The target was a pyridoxamine 5'-phosphate oxidase N-terminal domain-containing protein from the Terrabacteria group, possibly one domain of a longer chain. The best-known members of this family are flavin-dependent enzymes of vitamin B6 metabolism.

Target sequence: MSEPGSFGLLEGHRYMRLTTFRRSGEAVPTTVWFALVEGRAYVFTSANSGKAKRIRNNPHVTLKPSNFRGRPRARSSVEAEARLMDKNEEEMPNRAIDQKYGWQYRLFNYVLGLPKNPPEHVFLELRPTGDPG

The binder was a 94-residue helical minibinder.

Starting binder sequence: SLNVDYEQLIKENPNYAEFIDIMLEYAKESGIDPKSEAFQEFVLAMREDAKQAKEEDIRETLELLKALQKEFPQFSEALEIIIAYLEEVVKNLN

Predicted structure:
């Protein structure tokens, strides 16, 4: 059961299950890091990920706290609207993720910088459904 | 038993200083003894994978990390989000 207008269900959790939807309506869950800032959630993902493509087509998503493997830590979920952020908006969510994850985020960035052609990233901004946008 | 000298690893290749610092912070924040055999083996394996990854593309880097996670399941959380991220990258390269 989701609660509009609030991400309170996510407070205190390190990981969440972000569910995006195909055109068919099929639910596609992925486990993500997230940071909560001023009532919104921010997610770091690949610019070319399936979730980014699905969000461009359908910005409605659901969120549920989880462990690192995606197992739920609550019975209910939160409804949200997602958008891909522009590169000039990335400083704040980058800092928020860095503050929350510390060594994990530093290791993540170290490893992603190793290959010859490092992947391109984007941040998602998530608003609770019903939040005046 | 294994007795890794982290300062000596940095002296031998200063390019690993950031990596070693990250791993020691991981140990500290997770309550892992950085002198434990399991952790030292993990650090050395990751160092070798990092050397190889600089010569390779994202697909090969992903396979290195997956093998590392299988070999060191007790450290799987350190790698899980990175692997998941790279899996999505690789799936969408075409």
């Amino acid at each position: 059961m989701s609660e509009p207008g609030s991400f309170g269900l996510l407070e205190g959790h390190r990981y969440m299950r972000l569910t995006t939807f195909r055109r068919s309506g099929e639910a596609v869950p992925t486990t993500v890091w997230f940071a909560l800032v001023e009532g919104r959630a921010y997610v770091f993902t690949s610019a070319n990920s399936g979730k980014a493509k699905r969000i461009r087509n359908n910005p409605h998503v659901t969120l549920k706290p989880s462990n690192f493997r995606g197992r739920p830590r609550a019975r209910s979920s939160v409804e949200a609207e997602a958008r891909l952020m522009d590169k000039n908006e990335e400083e704040m969510p980058n800092r928020a993720i860095d503050q929350k994850y510390g060594w994990q985020y530093r290791l993540f960035n170290y490893v992603l910088g190793l290959p010859k052609n490092p992947p391109e990233h984007v941040f998602l901004e998530l608003r609770p459904t019903g939040d005046p946008g | 038993s294994l007795n890794v000298d982290y300062e000596q690893l940095i002296k031998e290749n200063p390019n690993y200083a950031e990596f070693i610092d990250i791993m020691l912070e991981y140990a500290k924040e997770s309550g892992i003894d950085p002198k434990s055999e399991a952790f030292q083996e993990f650090v050395l394996a990751m160092r070798e994978d990092a050397k190889q990854a600089k010569e390779e593309d994202i697909r090969e880097t992903l396979e290195l990390l997956k093998a590392l996670q299988k070999e060191f399941p007790q450290f799987s959380e350190a790698l899980e989000i990175i692997i998941a991220y790279l899996e999505e990258v690789v799936k969408n390269l075409n």

The site centred on a target helix and the segment after it, which together presented Trp103, Arg106, Leu107, Phe108, Tyr110, Val111, Leu112 and Leu114. Around this largely nonpolar surface lay polar and charged groups, including Tyr15, Lys51 and Lys116. In the starting design, binder helix 2 covered Trp103 and Arg106, helices 3 and 4 lay near Leu114 and Pro115, and helix 5 ran from Tyr15 past Phe108 to Asn48.

Both the interfaces and the effects on binding described here came from computation, with a model generating each complex and a score predicting the outcome; nothing was measured. Each trial was compared with the working design, which was replaced only when a variant was predicted to be better.

The first trial changed three binder residues: p.Tyr26Phe/p.Glu29Ser/p.Glu55Ser. The predicted effect on the binder's hold on the target was a much looser one. Tyr26 and Glu29, both on helix 2, had packed against target Trp103, while Glu55, in a loop, had only grazed Lys116. The variant gave no reliable placement on the target. The shorter serine at position 29 may have left Trp103 less well covered, but the three mutations could not be separated.

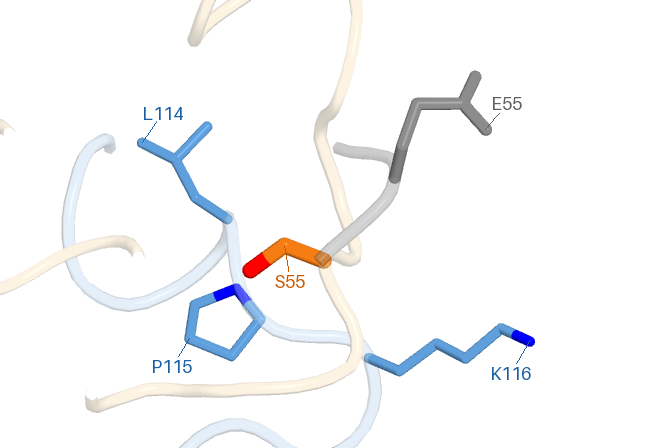
Close-up of p.Glu55Ser, with the old side chain in gray, the new one in orange and target residues Leu114, Pro115 and Lys116 in blue. These views use one predicted model apiece and draw its polar contacts as dashes; a bond that most other predictions lack is treated as absent in the text.

With p.Ala50Val/p.Thr61Val made in the starting binder, predicted binding to the target went down sharply. Ala50 on helix 3 had packed on target Leu114, and Thr61 on helix 4 on Pro115. Neither contact could be followed into the variant, whose modelled pose was not trustworthy. Valine is nonpolar and only modestly different in size from either residue, so the contacts did not explain so large a loss.

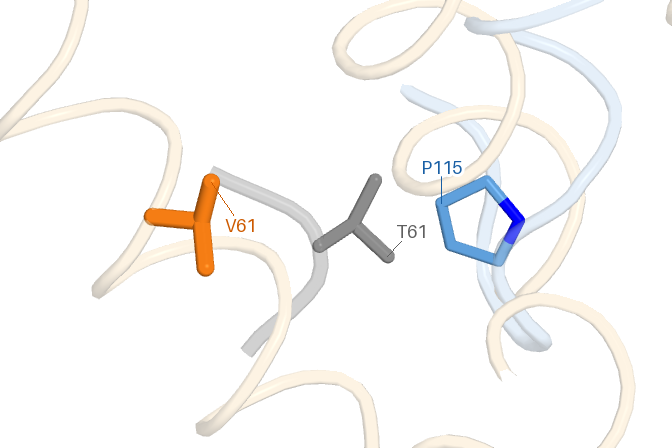
Close-up of p.Thr61Val beside target Pro115, with the variant laid onto the earlier design's pose.

The next trial paired p.Ala50Val/p.Glu55Ser, and the predicted direction of binding was steeply downward. Position 50 again faced target Leu114, and position 55 lay at the edge, near Lys116. Once more the model could not place the variant with confidence. A valine should suit a nonpolar neighbour such as Leu114, so the contacts again offered no explanation, and neither mutation had been tested alone.

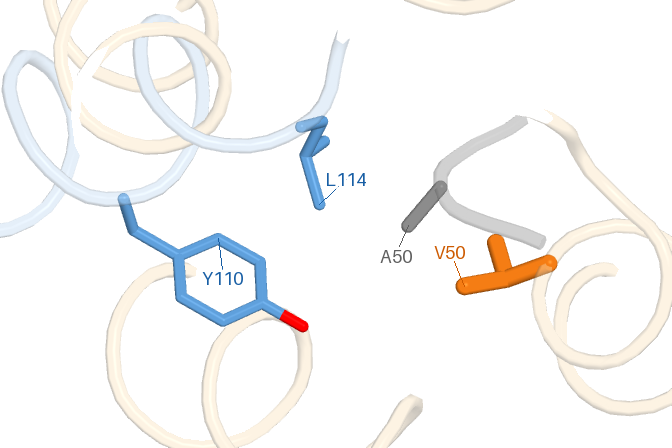
Close-up of p.Ala50Val near target residues Tyr110 and Leu114, with the variant laid onto the earlier design's pose.

The affinity of the p.Ile22Val/p.Tyr26Leu/p.Lys54Glu variant was predicted to sink far below that of the working design. Ile22 had packed on target Arg106 and Leu107, Tyr26 on Trp103, and Lys54 on Leu114. None of these contacts was reliably modelled afterwards. One likely contributor was the loss of size on helix 2, where valine and leucine offered less surface than isoleucine and tyrosine, though the charge reversal at position 54 could also have mattered.

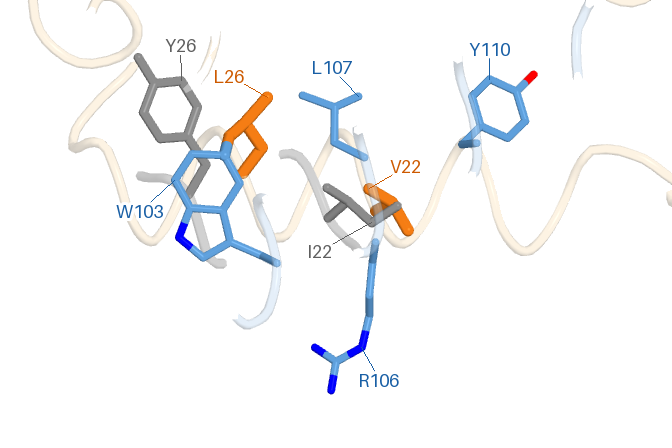
Close-up of p.Ile22Val and p.Tyr26Leu with target residues Trp103, Arg106, Leu107 and Tyr110.

With p.Glu29Ser/p.Glu55Gln in place, the binder was predicted to bind the target far worse. Here the modelled pose held, so the contacts could be compared. Ser29 formed a hydrogen bond with target Trp103 where Glu29 had packed against it, and Gln55 made only slight contact with Leu114 and Lys116. Binder Met46, itself unchanged, lost its packing on Leu107. The small serine probably covered less of the broad Trp103 side chain, which one hydrogen bond did not offset.

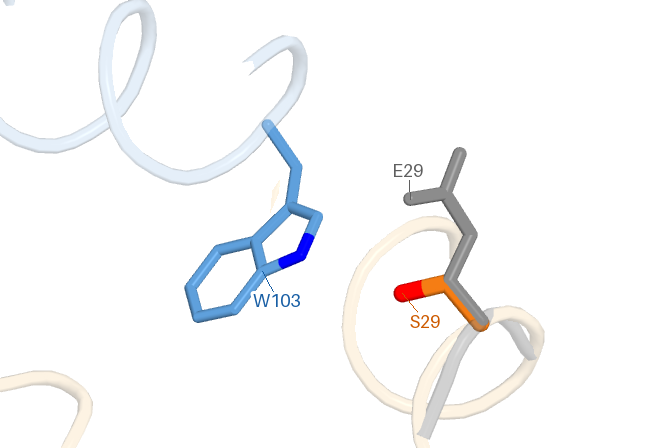
Close-up of p.Glu29Ser beside target Trp103.

The p.Tyr26Phe/p.Leu86Phe mutant, frankly, looked like a large step backward in the predictions. Tyr26 had packed on target Trp103, and Leu86, on helix 5, on Leu112. The variant had no dependable pose. Phenylalanine at position 26 kept the aromatic ring but lost the hydroxyl, whereas at position 86 it added bulk. That extra bulk may have fitted poorly against Leu112, although the pair did not show which mutation was responsible.

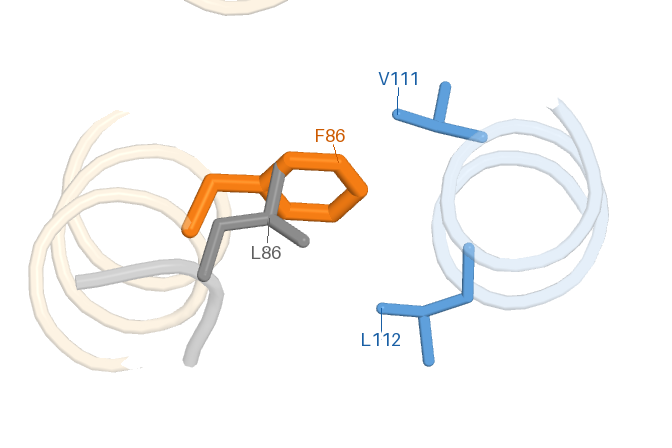
Close-up of p.Leu86Phe with target residues Val111 and Leu112.

The mutations p.Glu18Ile/p.Glu56Asp followed, and their predicted effect was a much looser hold on the target. Glu18 had made only marginal contact with target Tyr110, while the backbone of Glu56 had been hydrogen-bonded to the backbone of Lys116. No confident arrangement replaced these contacts. Because that hydrogen bond did not involve the Glu56 side chain, its loss could not simply be put down to the shorter aspartate, and the result remained unexplained.

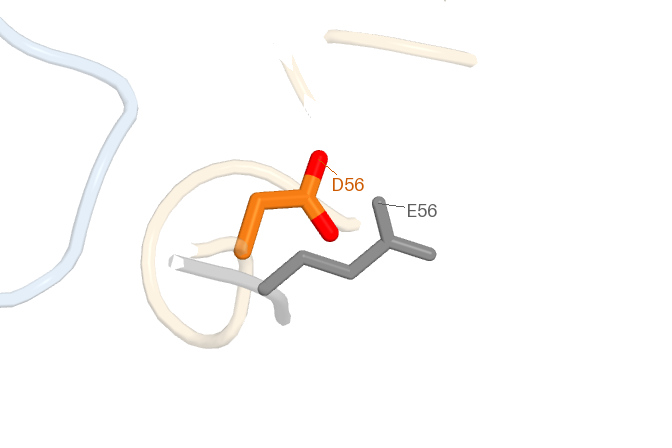
Close-up of p.Glu56Asp, where no target residue is close enough to be drawn.

With p.Ala53Phe/p.Lys54Gln/p.Ala78Leu made in the binder, predicted binding to the target went down, by a plain rather than a large margin. Phe53 packed on target Val111 as well as Leu114, Gln54 kept its contact with Leu114, and Leu78 added Leu107 to Trp103. The Glu88 side chain also gained a hydrogen bond to the backbone of Gly50. Elsewhere, however, binder Met46 and Ile82 both lost Leu107, and Asn92 no longer packed on Asn48. The larger side chains had perhaps pushed their neighbours out of place.

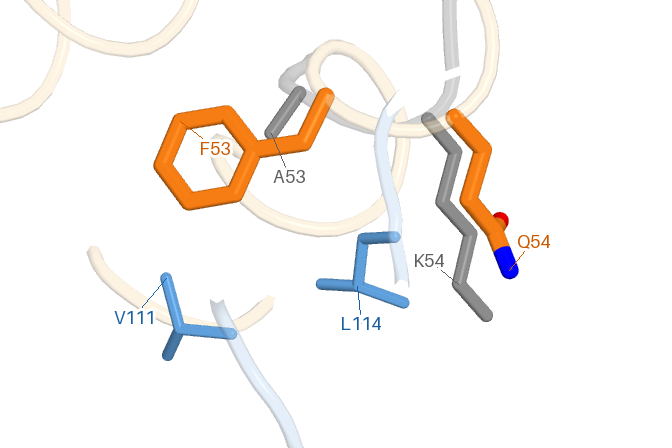
Close-up of p.Ala53Phe and p.Lys54Gln with target residues Val111 and Leu114.

For p.Tyr26Leu/p.Leu65Val/p.Glu77Val, the predicted direction of binding was strongly downward. Tyr26 had packed on target Trp103 and Leu65 on Val111, while Glu77 had hydrogen-bonded to Tyr15 and packed on Tyr15 and Phe68. The variant yielded no credible pose. Valine at position 77 could not have replaced the polar contact with Tyr15, a probable part of the loss, but the other two mutations also removed bulk.

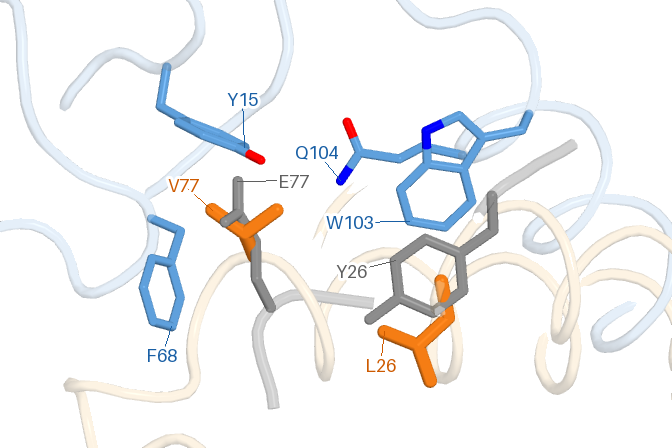
Close-up of p.Glu77Val and p.Tyr26Leu with target residues Tyr15, Phe68, Trp103 and Gln104, with the variant laid onto the earlier design's pose.

The p.Ile22Trp/p.Glu88Tyr/p.Asn92His variant's affinity was predicted to fall far below that of the working design. Ile22 had packed on target Arg106 and Leu107. Glu88 had formed a salt bridge with Lys51, and the Asn92 side chain had hydrogen-bonded to the backbone of Asn48. All of these became uncertain. The clearest chemical cost was probably at position 88, where tyrosine removed the negative charge that had faced Lys51.

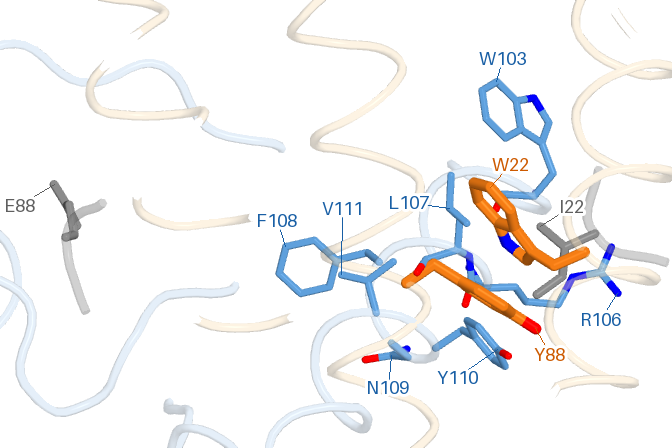
Close-up of p.Glu88Tyr and p.Ile22Trp with target residues including Arg106, Leu107, Phe108 and Tyr110, with the variant laid onto the earlier design's pose.

With p.Glu25Asp/p.Ala53Phe in place, the binder was predicted to bind the target far worse. Glu25 had packed on target Trp103 and formed a salt bridge with Arg106, while Ala53 had packed on Leu114. The model settled on no firm pose. Aspartate kept the negative charge but was shorter, so it may have reached Arg106 less well; the bulk of Phe53 was an equally possible cause.

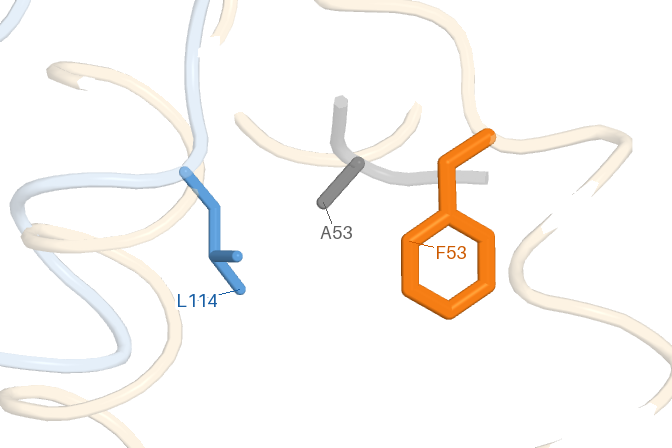
Close-up of p.Ala53Phe beside target Leu114, with the variant laid onto the earlier design's pose.

The p.Glu55Ser/p.Ile58Pro/p.Thr61Val mutant, on the predictions, looked like a plain improvement, and all three mutations entered the working design. This was not evident from the direct contacts. Pro58 lost the packing of Ile58 on target Pro115 and Pro119, and Ser55 and Val61 made only light contacts. Glu56 now packed on Lys116 but lost its backbone hydrogen bond there, and the Glu77 backbone gained one to Gln104. Proline restricts the backbone, so it may have steadied the start of helix 4, but the contacts could not confirm this.

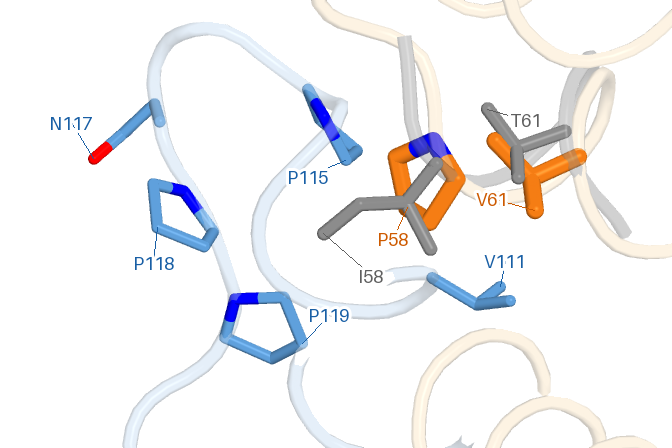
Close-up of p.Ile58Pro and p.Thr61Val with target residues Val111, Pro115, Asn117, Pro118 and Pro119.

The next trial made p.Glu18Asp/p.Ile81Met on that new background, and the predicted hold on the target was neither tighter nor looser. Asp18 lost the packing of Glu18 on target Tyr110 and only brushed Arg106. Met81, on helix 5, kept the contacts of Ile81 with Tyr15, Thr31 and Trp33 and added Val32. A small loss at one position may have cancelled a small gain at the other. The working design kept Glu18 and Ile81.

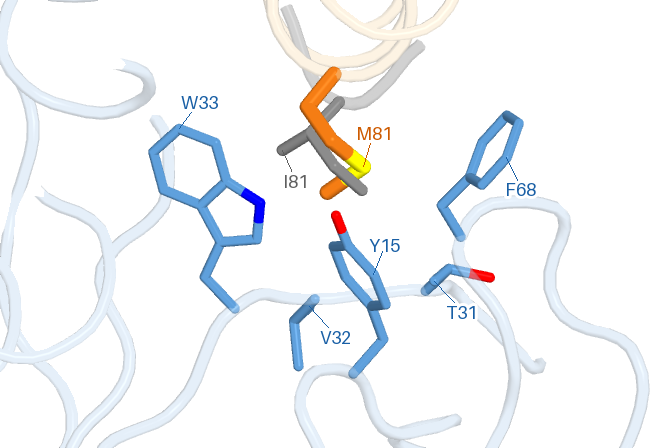
Close-up of p.Ile81Met with target residues Tyr15, Thr31, Val32, Trp33 and Phe68.

With p.Met46Phe/p.Ala50Val made in the binder, predicted binding to the target went up plainly, and both mutations were carried forward. Met46 had by then only skimmed target Leu107 and Val111, whereas Phe46 packed on both. Val50 kept Leu114 and added Tyr110. The larger nonpolar side chains probably filled this part of the interface better. Val50 had appeared in two much weaker variants of the starting design, so its value seemed to depend on its surroundings.

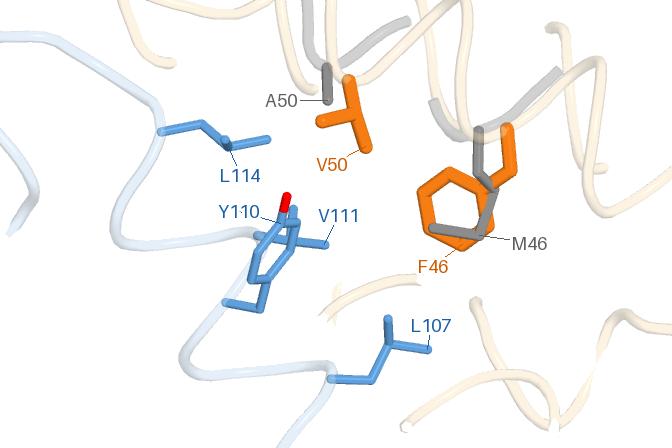
Close-up of p.Met46Phe and p.Ala50Val with target residues Leu107, Tyr110, Val111 and Leu114.

For p.Ile81Trp/p.Tyr85Val, the predicted direction of binding was downward, by a plain margin. Tyr85 had packed on seven target residues, among them Phe44, Phe108, Leu112 and Pro119; Val85 kept only Phe108. Trp81 packed on Trp33 and Phe108 but lost Thr31, and Glu77 exchanged its contacts with Tyr15 for packing on Trp103. Valine was probably too small to fill the space left by tyrosine. The working design was unchanged.

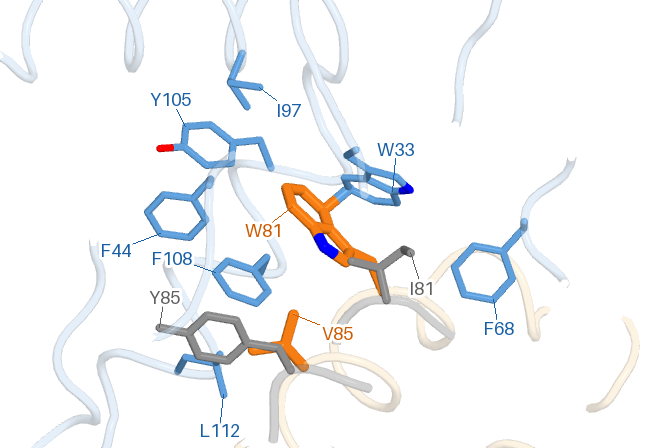
Close-up of p.Tyr85Val and p.Ile81Trp with target residues including Trp33, Phe44, Phe108 and Leu112.

The p.Glu56Asp/p.Ile81Met variant's affinity was predicted to rise plainly above that of the working design, which took up both mutations. The Asp56 side chain hydrogen-bonded to the backbone of target Lys116 and Asn117, where Glu56 had offered only a backbone contact. Met81 packed on Trp33, Phe44, Tyr101, Gln104, Tyr105 and Phe108, although Glu77 lost its hydrogen bond to Tyr15. The long, flexible methionine probably suited this largely aromatic pocket, but the two mutations were not separated.

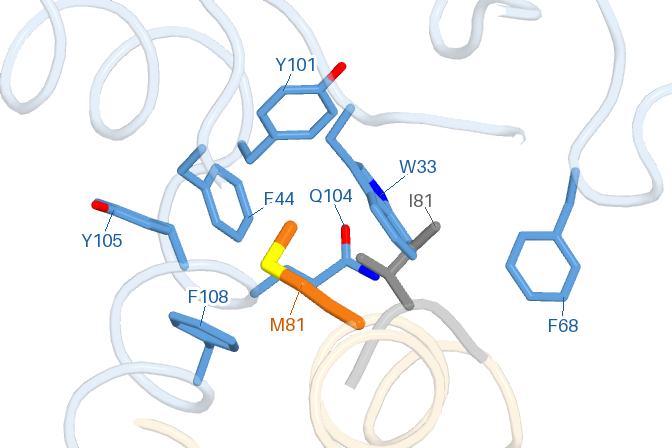
Close-up of p.Ile81Met with target residues including Trp33, Phe44, Tyr101, Gln104, Tyr105 and Phe108.

This last variant was the best design overall, predicted to bind far better than the starting design. It carried Phe46, Val50, Ser55, Asp56, Pro58, Val61 and Met81.

Final binder sequence: SLNVDYEQLIKENPNYAEFIDIMLEYAKESGIDPKSEAFQEFVLAFREDVKQAKSDDPREVLELLKALQKEFPQFSEALEMIIAYLEEVVKNLN

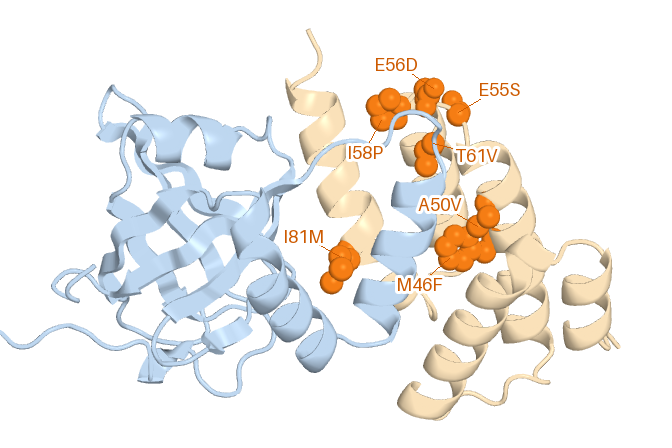
The whole final complex, with the target in pale blue, the binder in pale orange and the side chains that differ from the start shown as orange spheres.

Taken together, the predictions favored a binder that covered the target's central helix with nonpolar and aromatic side chains and met the polar rim with well-placed charges. On helix 2, they favored keeping Ile22, Glu25, Tyr26 and Glu29 around target Trp103, Arg106 and Leu107. Every variant altered there was predicted to be far worse, though always alongside other mutations. On helix 3, Phe46 and Val50 suited the nonpolar patch of Leu107, Val111 and Leu114 as a pair, whereas phenylalanine at position 53 appeared only in weaker variants.

On helix 5, position 81 favored a long, flexible nonpolar side chain; methionine was neutral in one combination and part of an improvement in another, while tryptophan appeared in a weaker one. Tyr85 was best left large and aromatic. Glu77, Glu88 and Asn92 were best kept for their polar contacts, with Glu88 facing Lys51. At the loop, Asp56 could serve Lys116 and Asn117, but only in the later background. The main things to avoid were shrinking the side chains around Trp103, removing the charge opposite Lys51, and adding bulk at position 53. Since most mutations were tested in groups, these remain preferences of the predictions rather than established rules.